# Design review: a nanobody against an Enterobacterales SH3 domain-containing protein

The target is an SH3 domain-containing protein from Enterobacterales, and the binder is a nanobody. Residues are numbered sequentially along each chain.

Target sequence: MKALIILLLSFSPMISHAEDYCSSVSDKADTERAIIPSSDSGYKVSGKGRAYFYSAPDEKCAIKNLFIIPGDLVNASADYNNYTYIMYFTKDGKDVEGWVKSNQLTPTGTGIGPSDNN

Starting nanobody: QVQLQESGGGLVQAGGSLRLSCAASGNLRNVLMMGWYRQAPGKEREFVAGINKYGLIRYADSVKGRFTISRDNAKNTVYLQMNSLKPEDTAVYYCAVRKSSVLDYNKYYYYWGQGTQVTVSS

Structure prediction before any mutation:
Amino acid sequence: MKALIILLLSFSPMISHAEDYCSSVSDKADTERAIIPSSDSGYKVSGKGRAYFYSAPDEKCAIKNLFIIPGDLVNASADYNNYTYIMYFTKDGKDVEGWVKSNQLTPTGTGIGPSDNN
Amino acid sequence: QVQLQESGGGLVQAGGSLRLSCAASGNLRNVLMMGWYRQAPGKEREFVAGINKYGLIRYADSVKGRFTISRDNAKNTVYLQMNSLKPEDTAVYYCAVRKSSVLDYNKYYYYWGQGTQVTVSS
Repeated sequence: MKALIILLLSFSPMISHAEDYCSSVSDKADTERAIIPSSDSGYKVSGKGRAYFYSAPDEKCAIKNLFIIPGDLVNASADYNNYTYIMYFTKDGKDVEGWVKSNQLTPTGTGIGPSDNN
Repeated sequence: QVQLQESGGGLVQAGGSLRLSCAASGNLRNVLMMGWYRQAPGKEREFVAGINKYGLIRYADSVKGRFTISRDNAKNTVYLQMNSLKPEDTAVYYCAVRKSSVLDYNKYYYYWGQGTQVTVSS
């Protein structure tokens, strides 16, 4: 008699493994992050090269082919573990949001609020 | 599944005010943003205001200083206070929730309310 147990192990753990890890990191970040107020939210991508998005603040959680470039203006909302959670508003009206390595961002000294001129 | 219930639309004279509400229910895990979009006749749906899971607020340039988004986390409800209304604000206003995809994080799932009509007469 062949055991049915082997098939159950093959399907569930492999597909959900990377999602479960990054989801658990994201859950921890959601409770332990430092909040950046909207008034201090202005940042730009600095340095050289692409700034990649991460689904959670961890090297294993990079989002494939999703990035911003030096000079791009973003709004930050949280810091955790040397990552900053940012929102990037594209010219076509779409938002992109996620974690970016903090060392690729520089504050602009601007923010978001009523009558914001920036 | 996310369900969105909008209220507060109607007819108002230019210079007047309206307050929209949107109560969210269902599976609210992995919500990235809640907000408001609008669609005028013959135009594409456009962003109005949003608040992300960490409290960052954004407004479209056309509504800055006139509209205020707020959130009651205990009720999973977002509000849009619309002041100094103009005929150009006439549109169907949609509440939106954005969630990340569980299979591919760079894909978003959007959930929409049925929309509420706002009509601003001159």

The structures and the effects of every mutation below were computed from modelled interfaces; none was measured by experiment.

## Y54F/V102M

This round changes Y54 in CDR2 and V102 in CDR3 of the starting nanobody. If Y54F/V102M is made, binding to the target is predicted to be better, and the pair becomes the new parent. Y54 hydrogen-bonds to the target's D30 and lies among D30, R33, I35, S77, A78, Y85 and W99. F54 gives up the hydrogen bond but keeps all of that packing. M102 only grazes the target's S23, where V102 had no steady contact. A likely reason is that this largely aromatic and nonpolar pocket values the ring more than the hydroxyl, though the two mutations were not separated.

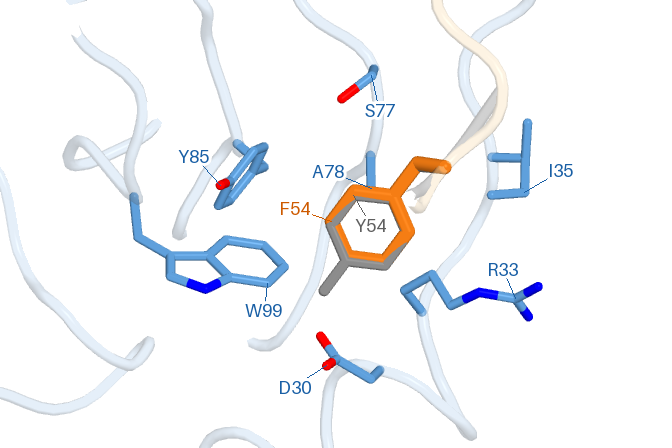
Y54F in close-up, with the old side chain in gray, the new one in orange and the target's D30, R33, I35, S77, A78, Y85 and W99 in blue. Only one of the repeated predictions is pictured each time, with dashes for its possible hydrogen bonds; the text follows the consensus of the predictions, so the two can differ.

## N52R/N106V

One mutation is in CDR2, the other in CDR3. As long as N52R/N106V is included, the binder is predicted to fall far short of the parent, which stays in place. In the parent, N52 hydrogen-bonds to the target's S77 and packs against M87, while the N106 side chain hydrogen-bonds to the backbone of K64. R52 keeps M87 and forms salt bridges with D95 and E97, but loses S77. V106 swaps its hydrogen bond for packing on L66, and the whole pose shifts. The new charge pairs probably do not repay the lost polar contacts and the altered placement.

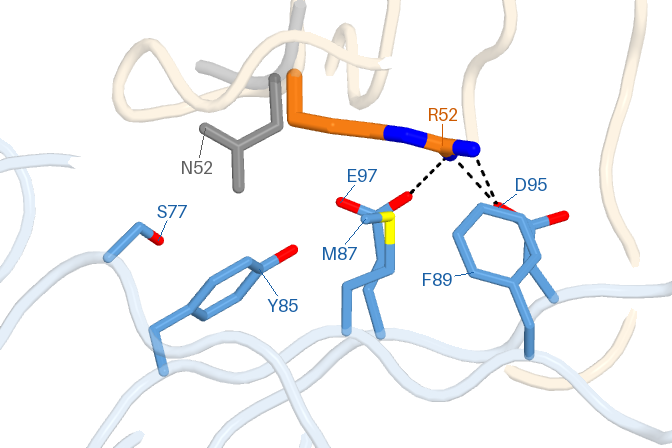
N52R in close-up, with the target's S77, Y85, M87, F89, D95 and E97.

## R58Q/Y105R

Here R58 in CDR2 becomes glutamine and Y105 in CDR3 becomes arginine. The variant's predicted verdict is destabilizing for binding, by a clear but not extreme margin, and the parent is kept. Q58 still packs on the target's F89 and adds a hydrogen bond to N75 and contact with I112. R105 gains a hydrogen bond to S26 and stays against S55, but leaves I63, which Y105 had covered. Losing an aromatic ring beside a nonpolar isoleucine may cost more than the new polar contact returns. Nearby, N52 and L56 also lose their packing on M87.

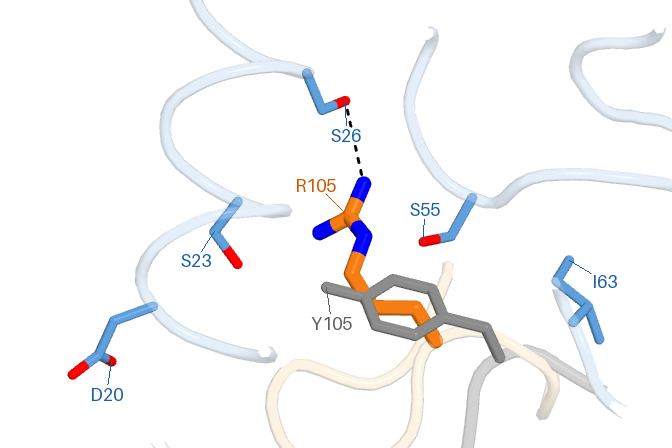
Y105R in close-up, with the target's D20, S23, S26, S55 and I63.

## N52G/G55K/L56M

All three mutations fall in CDR2. If N52G/G55K/L56M is made, predicted binding is much poorer, so the parent stands. G52 has no side chain to reach the target, so both the hydrogen bond to S77 and the packing on M87 disappear. K55 finds no steady partner. M56 gives up S38 but still packs on N75 and M87, adding A76 and S77. The pose shifts, and F54 loses its contact with I35. The missing side chain at 52 is a plausible source of trouble, but the round cannot isolate it.

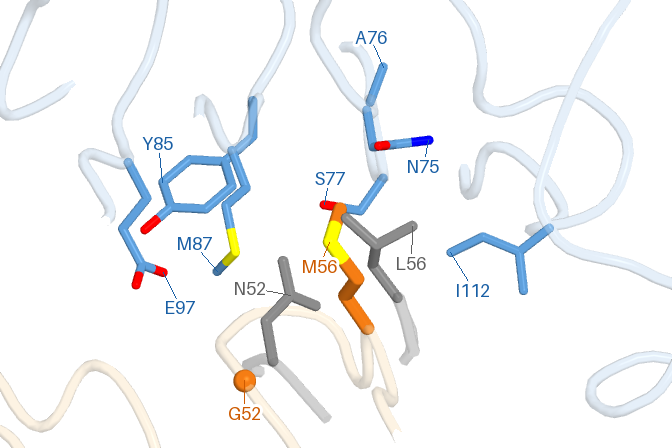
N52G and L56M in close-up, with the target's N75, A76, S77, Y85, M87, E97 and I112.

## G55D/Y110L

This round puts an acid at 55 in CDR2 and a leucine at 110 in CDR3. As long as G55D/Y110L is included, the binder is expected to underperform the parent, which is retained. Neither position does much at the interface: G55 and D55 both just brush the target's S38, and residue 110 has no steady contact before or after. The visible change is next door, where L56 loses its packing on S38 and M87, while M102 settles against S23. That lost nonpolar packing may contribute, but the contacts leave most of the result unexplained.

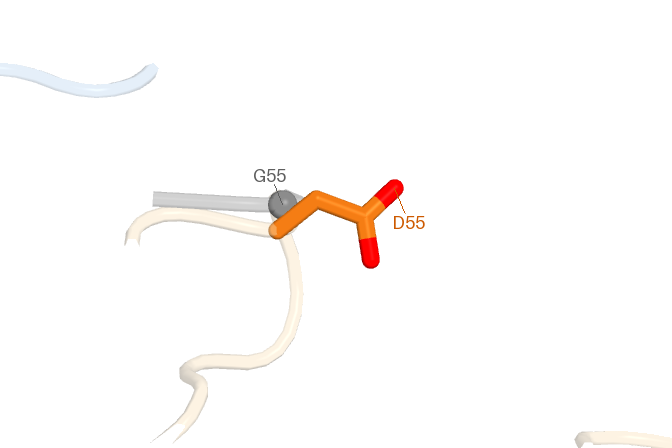
G55D in close-up, with no target residue close enough to be drawn.

## L32F/N106D

L32 sits in CDR1 and N106 in CDR3. The computed verdict on this variant is strongly destabilizing for binding, and the parent is unchanged. F32 packs on the target's E97 just as L32 did. D106 loses the side-chain hydrogen bond to the backbone of K64 and finds no steady replacement. N52 also moves off M87. These losses point in the right direction, but they do not account convincingly for so large a predicted drop.

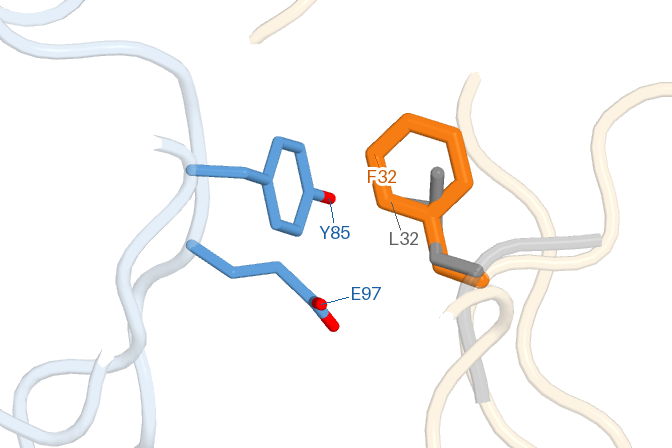
L32F in close-up, with the target's Y85 and E97.

## L56M/R98K/Y110F

The round combines a CDR2 mutation with two in CDR3. If L56M/R98K/Y110F is made, binding is predicted to be poorer, and the parent carries on. M56 loses S38, keeps N75 and M87, and picks up S77. K98 retains the positive charge, with salt bridges to the target's D95 and E97, whereas R98 in the parent pairs with E97 alone. F110, like Y110, makes no steady contact. N52 loses its packing on M87. Since the charge at 98 is preserved, charge alone cannot explain the decline, and the contacts do not settle which mutation is responsible.

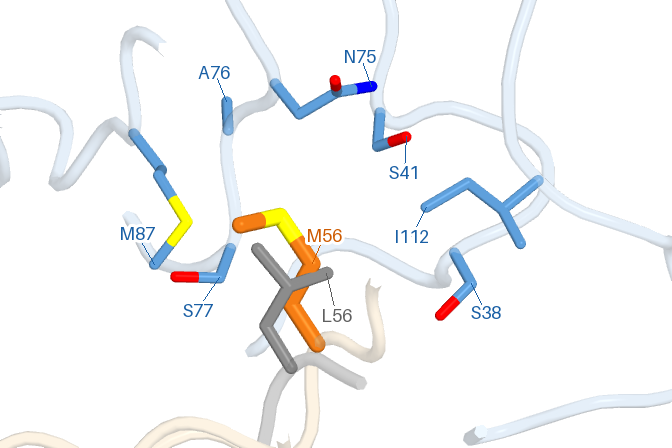
L56M in close-up, with the target's S38, S41, N75, A76, S77, M87 and I112.

## M33Y/K53Y/F54L

M33 is in CDR1; K53 and F54 are neighbors in CDR2. As long as M33Y/K53Y/F54L is included, the binder is predicted to trail the parent by a wide margin, so the parent remains. M33 only skims the target's E97. K53, however, forms a salt bridge with D30 and packs on Y85, and F54 fills the pocket around D30, R33, I35, S77, A78, Y85 and W99. The variant's placement is too uncertain for its new contacts to be read. Removing a positive charge opposite an acid and an aromatic ring from its pocket would plausibly weaken the hold.

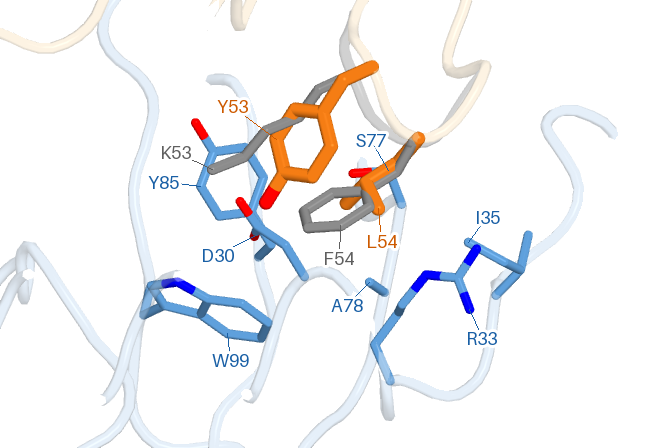
K53Y and F54L laid onto the earlier design's pose, with the target's D30, R33, I35, S77, A78, Y85 and W99.

## L56F/M102L/N106G

This set has one mutation in CDR2 and two in CDR3. The variant is predicted to be neutral for binding, about level with the parent, and is not carried forward. F56 holds L56's contacts with S38, N75 and M87 and extends to S41, F89 and I112. L102 touches E19 and S23 only lightly. G106 loses the hydrogen bond to the backbone of K64, leaving faint contact with I63 and L66. The broader aromatic packing at 56 may offset that loss, although the combined result cannot prove it.

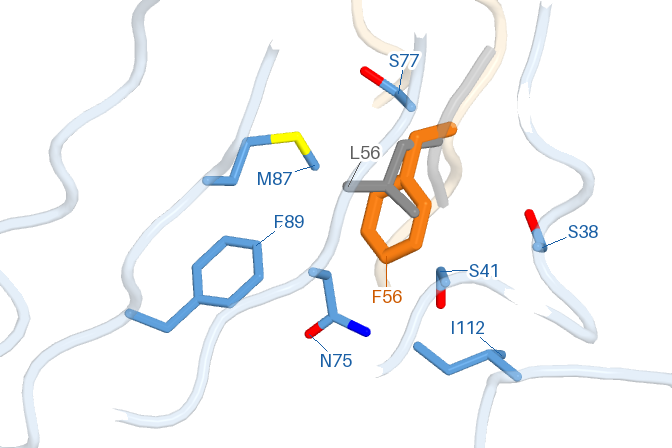
L56F in close-up, with the target's S38, S41, N75, S77, M87, F89 and I112.

## N52S/R98K

N52 in CDR2 and R98 in CDR3 both change. If N52S/R98K is made, binding to the target is predicted to be far poorer, and the parent holds. S52 loses the hydrogen bond to S77 and merely grazes M87 and E97. K98 keeps the salt bridge with E97. Elsewhere, K53 no longer packs on D30, while L56 gains I112. Serine is polar but shorter than asparagine, which may be why it fails to hold S77.

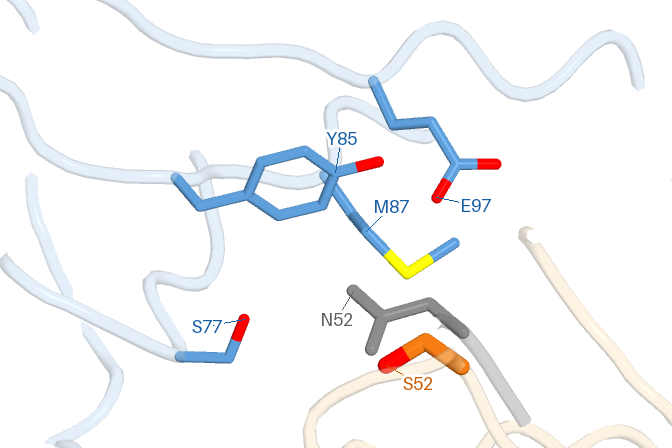
N52S in close-up, with the target's S77, Y85, M87 and E97.

## L32N/L56F/K107P

This round spans all three CDRs. As long as L32N/L56F/K107P is included, the binder is predicted to outbind the parent, and it becomes the new parent. N32 still packs on E97. F56 keeps N75 and M87 and exchanges S38 for I112. P107 packs on I63 and L66, where K107 had no steady contact. The pose shifts: R29 packs on S23, N30 hydrogen-bonds to S23 and M102 reaches E19, while Y105 leaves S55 and I63 and N52 leaves M87. Extra nonpolar contact at 56 and 107 probably helps, but the credit belongs to the set.

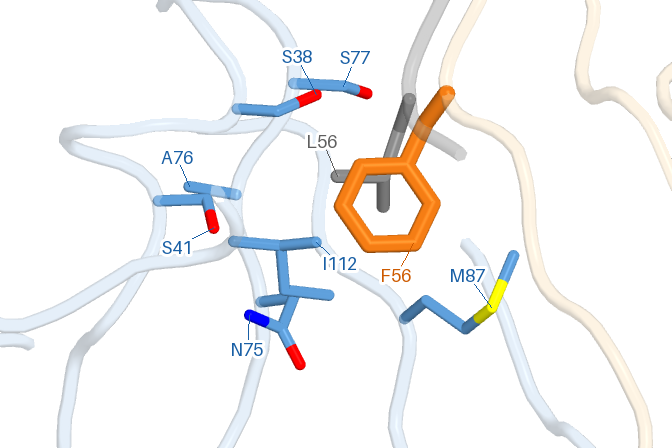
L56F in close-up, with the target's S38, S41, N75, A76, S77, M87 and I112.

## F54L/R58E/R98G

Two CDR2 mutations join one in CDR3. The variant's predicted verdict is severely destabilizing for binding, leaving the parent in place. In the parent, F54 fills its pocket, R58 packs on the target's F89, and R98 forms salt bridges with D95 and E97 as well as a hydrogen bond to the backbone of D95. No reliable placement emerges for the variant, so its contacts cannot be compared. Glycine at 98 cannot supply the charge those acids were paired with, a likely contributor alongside the lost ring at 54.

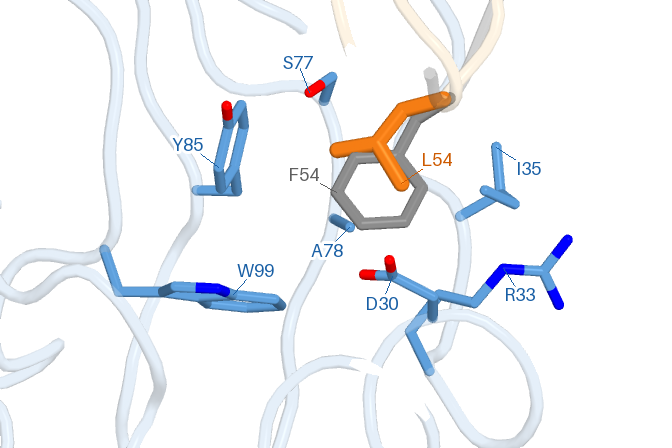
F54L laid onto the earlier design's pose, with the target's D30, R33, I35, S77, A78, Y85 and W99.

## N52F

This single mutation tests an aromatic ring at 52 in CDR2. If N52F is made, binding is predicted to be much poorer, and the parent is kept. N52 hydrogen-bonds to the target's S77. F52 instead packs on M87 and F89, and K53 loses its packing on D30. Phenylalanine's side chain cannot hydrogen-bond to S77, and the added nonpolar contact evidently does not compensate in the model. With nothing else changed, the predicted loss belongs to this mutation.

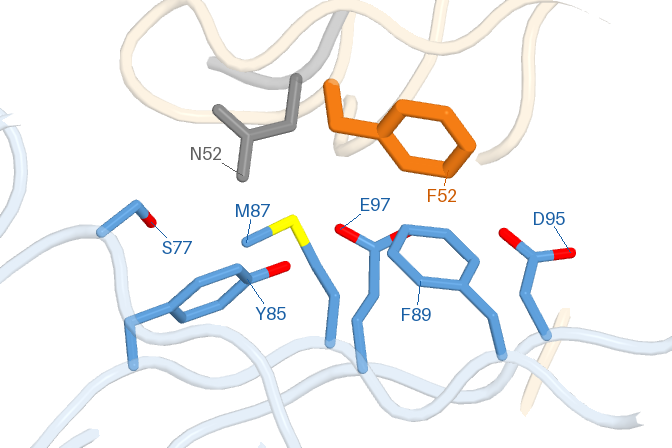
N52F in close-up, with the target's S77, Y85, M87, F89, D95 and E97.

## K53R

Another single mutation swaps one positive side chain in CDR2 for a larger one. As long as K53R is included, the binder is predicted to underperform the parent, which stays. R53 keeps the salt bridge with D30 and the packing on Y85, and adds a hydrogen bond to S26. It loses K53's packing on D30, while N52 gains M87. On contacts alone this looks like a fair trade, so they do not explain the result; arginine's greater bulk may simply suit the spot less well.

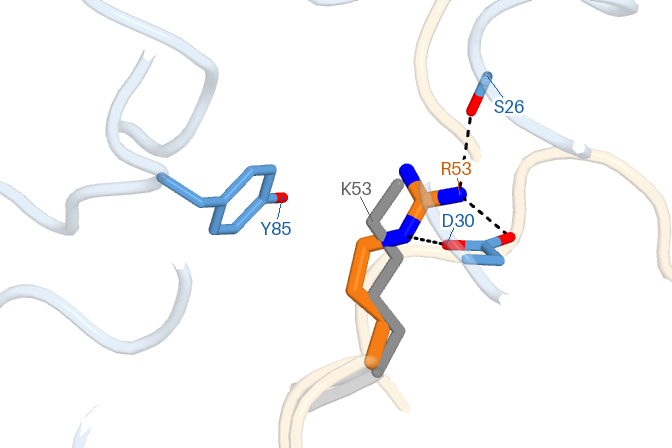
K53R in close-up, with the target's S26, D30 and Y85.

## R98L/S100R/P107L

All three mutations are in CDR3. The prediction for this variant is heavily destabilizing for binding, and the parent is retained. L98 only brushes D95, losing the salt bridges with D95 and E97. R100 gains packing on S55, but L107 loses P107's contact with I63 and L66. R29 and N30 also let go of S23, and M102 leaves E19, despite new contacts from N32 to Y85 and Y105 to E19. An uncharged leucine facing two acids is a probable part of the cost.

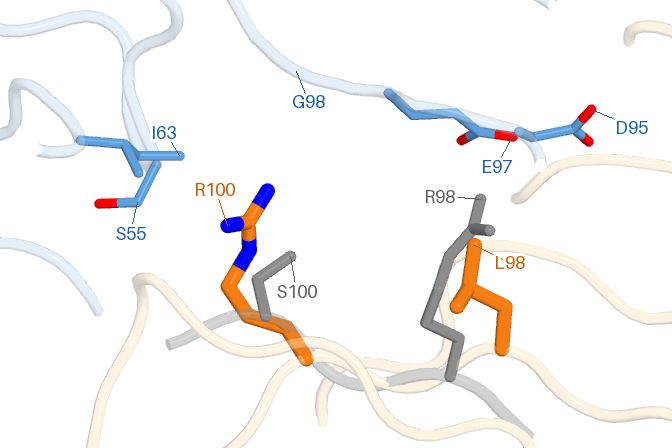
R98L and S100R in close-up, with the target's S55, I63, D95, E97 and G98.

## R29G/F56Q

R29 is in CDR1 and F56 in CDR2. If R29G/F56Q is made, predicted binding is far poorer, so the parent continues. G29 loses both the salt bridge with the target's D27 and the packing on S23. The Q56 side chain hydrogen-bonds to the backbone of A76 and packs on S77 and I112, but gives up N75 and M87. N30 and M102 lose S23 and E19, while M33, Y37 and F47 gain contacts with M87, D95 and F89. Losing a charge pair and an aromatic ring together plausibly outweighs those gains.

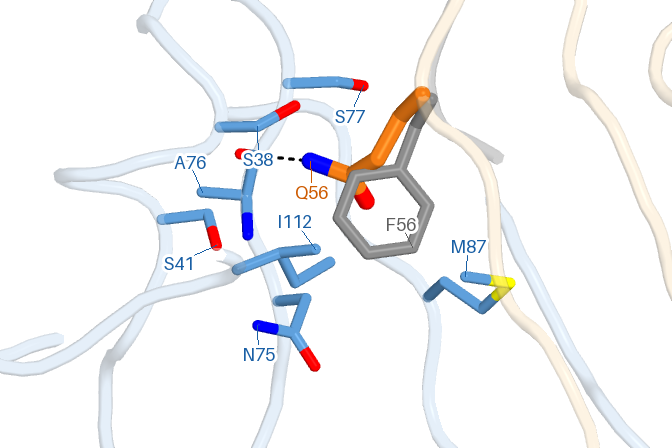
F56Q in close-up, with the target's S38, S41, N75, A76, S77, M87 and I112.

## F54I/L103G/Y105F

One CDR2 mutation accompanies two in CDR3. As long as F54I/L103G/Y105F is included, the binder is predicted to lag far behind the parent, which remains. F54 is the major contact here, packed among D30, R33, I35, S77, A78, Y85 and W99. L103 barely meets E19, and Y105 has no steady contact. The variant has no dependable placement. Isoleucine is nonpolar but has no aromatic ring, which may leave the pocket poorly filled.

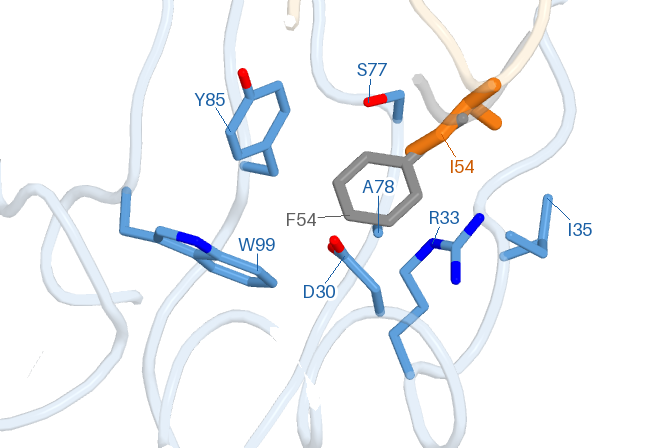
F54I in close-up, with the target's D30, R33, I35, S77, A78, Y85 and W99.

## L103N

This round changes one residue in CDR3. The variant's predicted verdict is stabilizing for binding, a plain improvement, and L103N is carried forward. L103 only grazes the target's E19; N103 hydrogen-bonds to it. Beside it, M102 also packs on S23. A polar amide probably suits this acidic neighbor better than leucine does, and because the mutation stands alone, the predicted gain can be assigned to it.

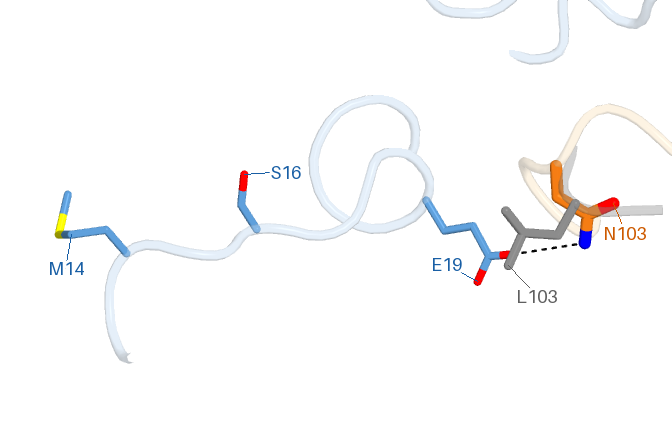
L103N in close-up, with the target's M14, S16 and E19.

## The best design

The overall best is the starting nanobody with L32N/Y54F/L56F/V102M/L103N/K107P. It is predicted to bind far better than the start.

Final nanobody: QVQLQESGGGLVQAGGSLRLSCAASGNLRNVNMMGWYRQAPGKEREFVAGINKFGFIRYADSVKGRFTISRDNAKNTVYLQMNSLKPEDTAVYYCAVRKSSMNDYNPYYYYWGQGTQVTVSS

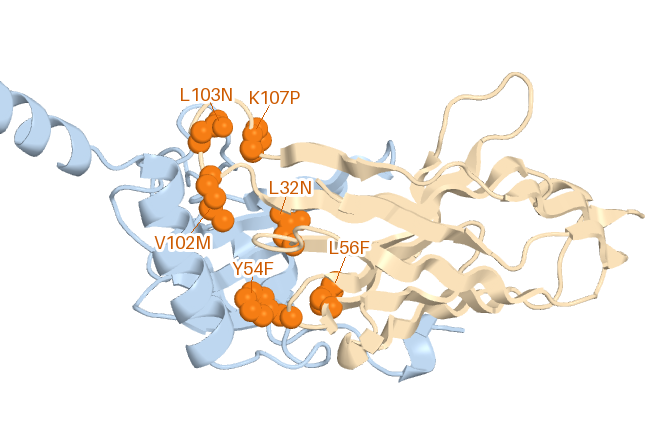
The whole final complex, with the target in pale blue, the binder in pale orange and the side chains that differ from the start as orange spheres.

## What this target wants from a binder

The predictions favor a CDR2-centered interface with an aromatic ring at 54, set among the target's D30, R33, I35, S77, A78, Y85 and W99. Phenylalanine serves well there; sets containing leucine or isoleucine fare much worse, though always with other mutations. Asparagine at 52 is the clearest choice to protect: arginine, glycine, serine and phenylalanine all lose the S77 hydrogen bond and accompany large predicted losses, and phenylalanine does so alone. Lysine at 53 suits D30 and Y85, and even arginine is predicted to be worse.

At 98, the acids D95 and E97 favor a positive side chain. Arginine is the safest choice: the lysine sets decline even with salt bridges intact, and the sets with glycine or leucine fall far. Phenylalanine at 56 is favored for its reach over N75, M87 and I112, while the methionine and glutamine sets do worse. Proline at 107 offers nonpolar contact with I63 and L66, but its benefit was never isolated.

Along the edge near S23 and E19, the predictions favor keeping R29, which pairs with D27, and placing asparagine at 103. The main things to avoid are filling 52 with bulk, trimming it down, stripping the charge from 53 or 98, and judging a mutation by its new contacts alone: several losing variants gained plausible ones.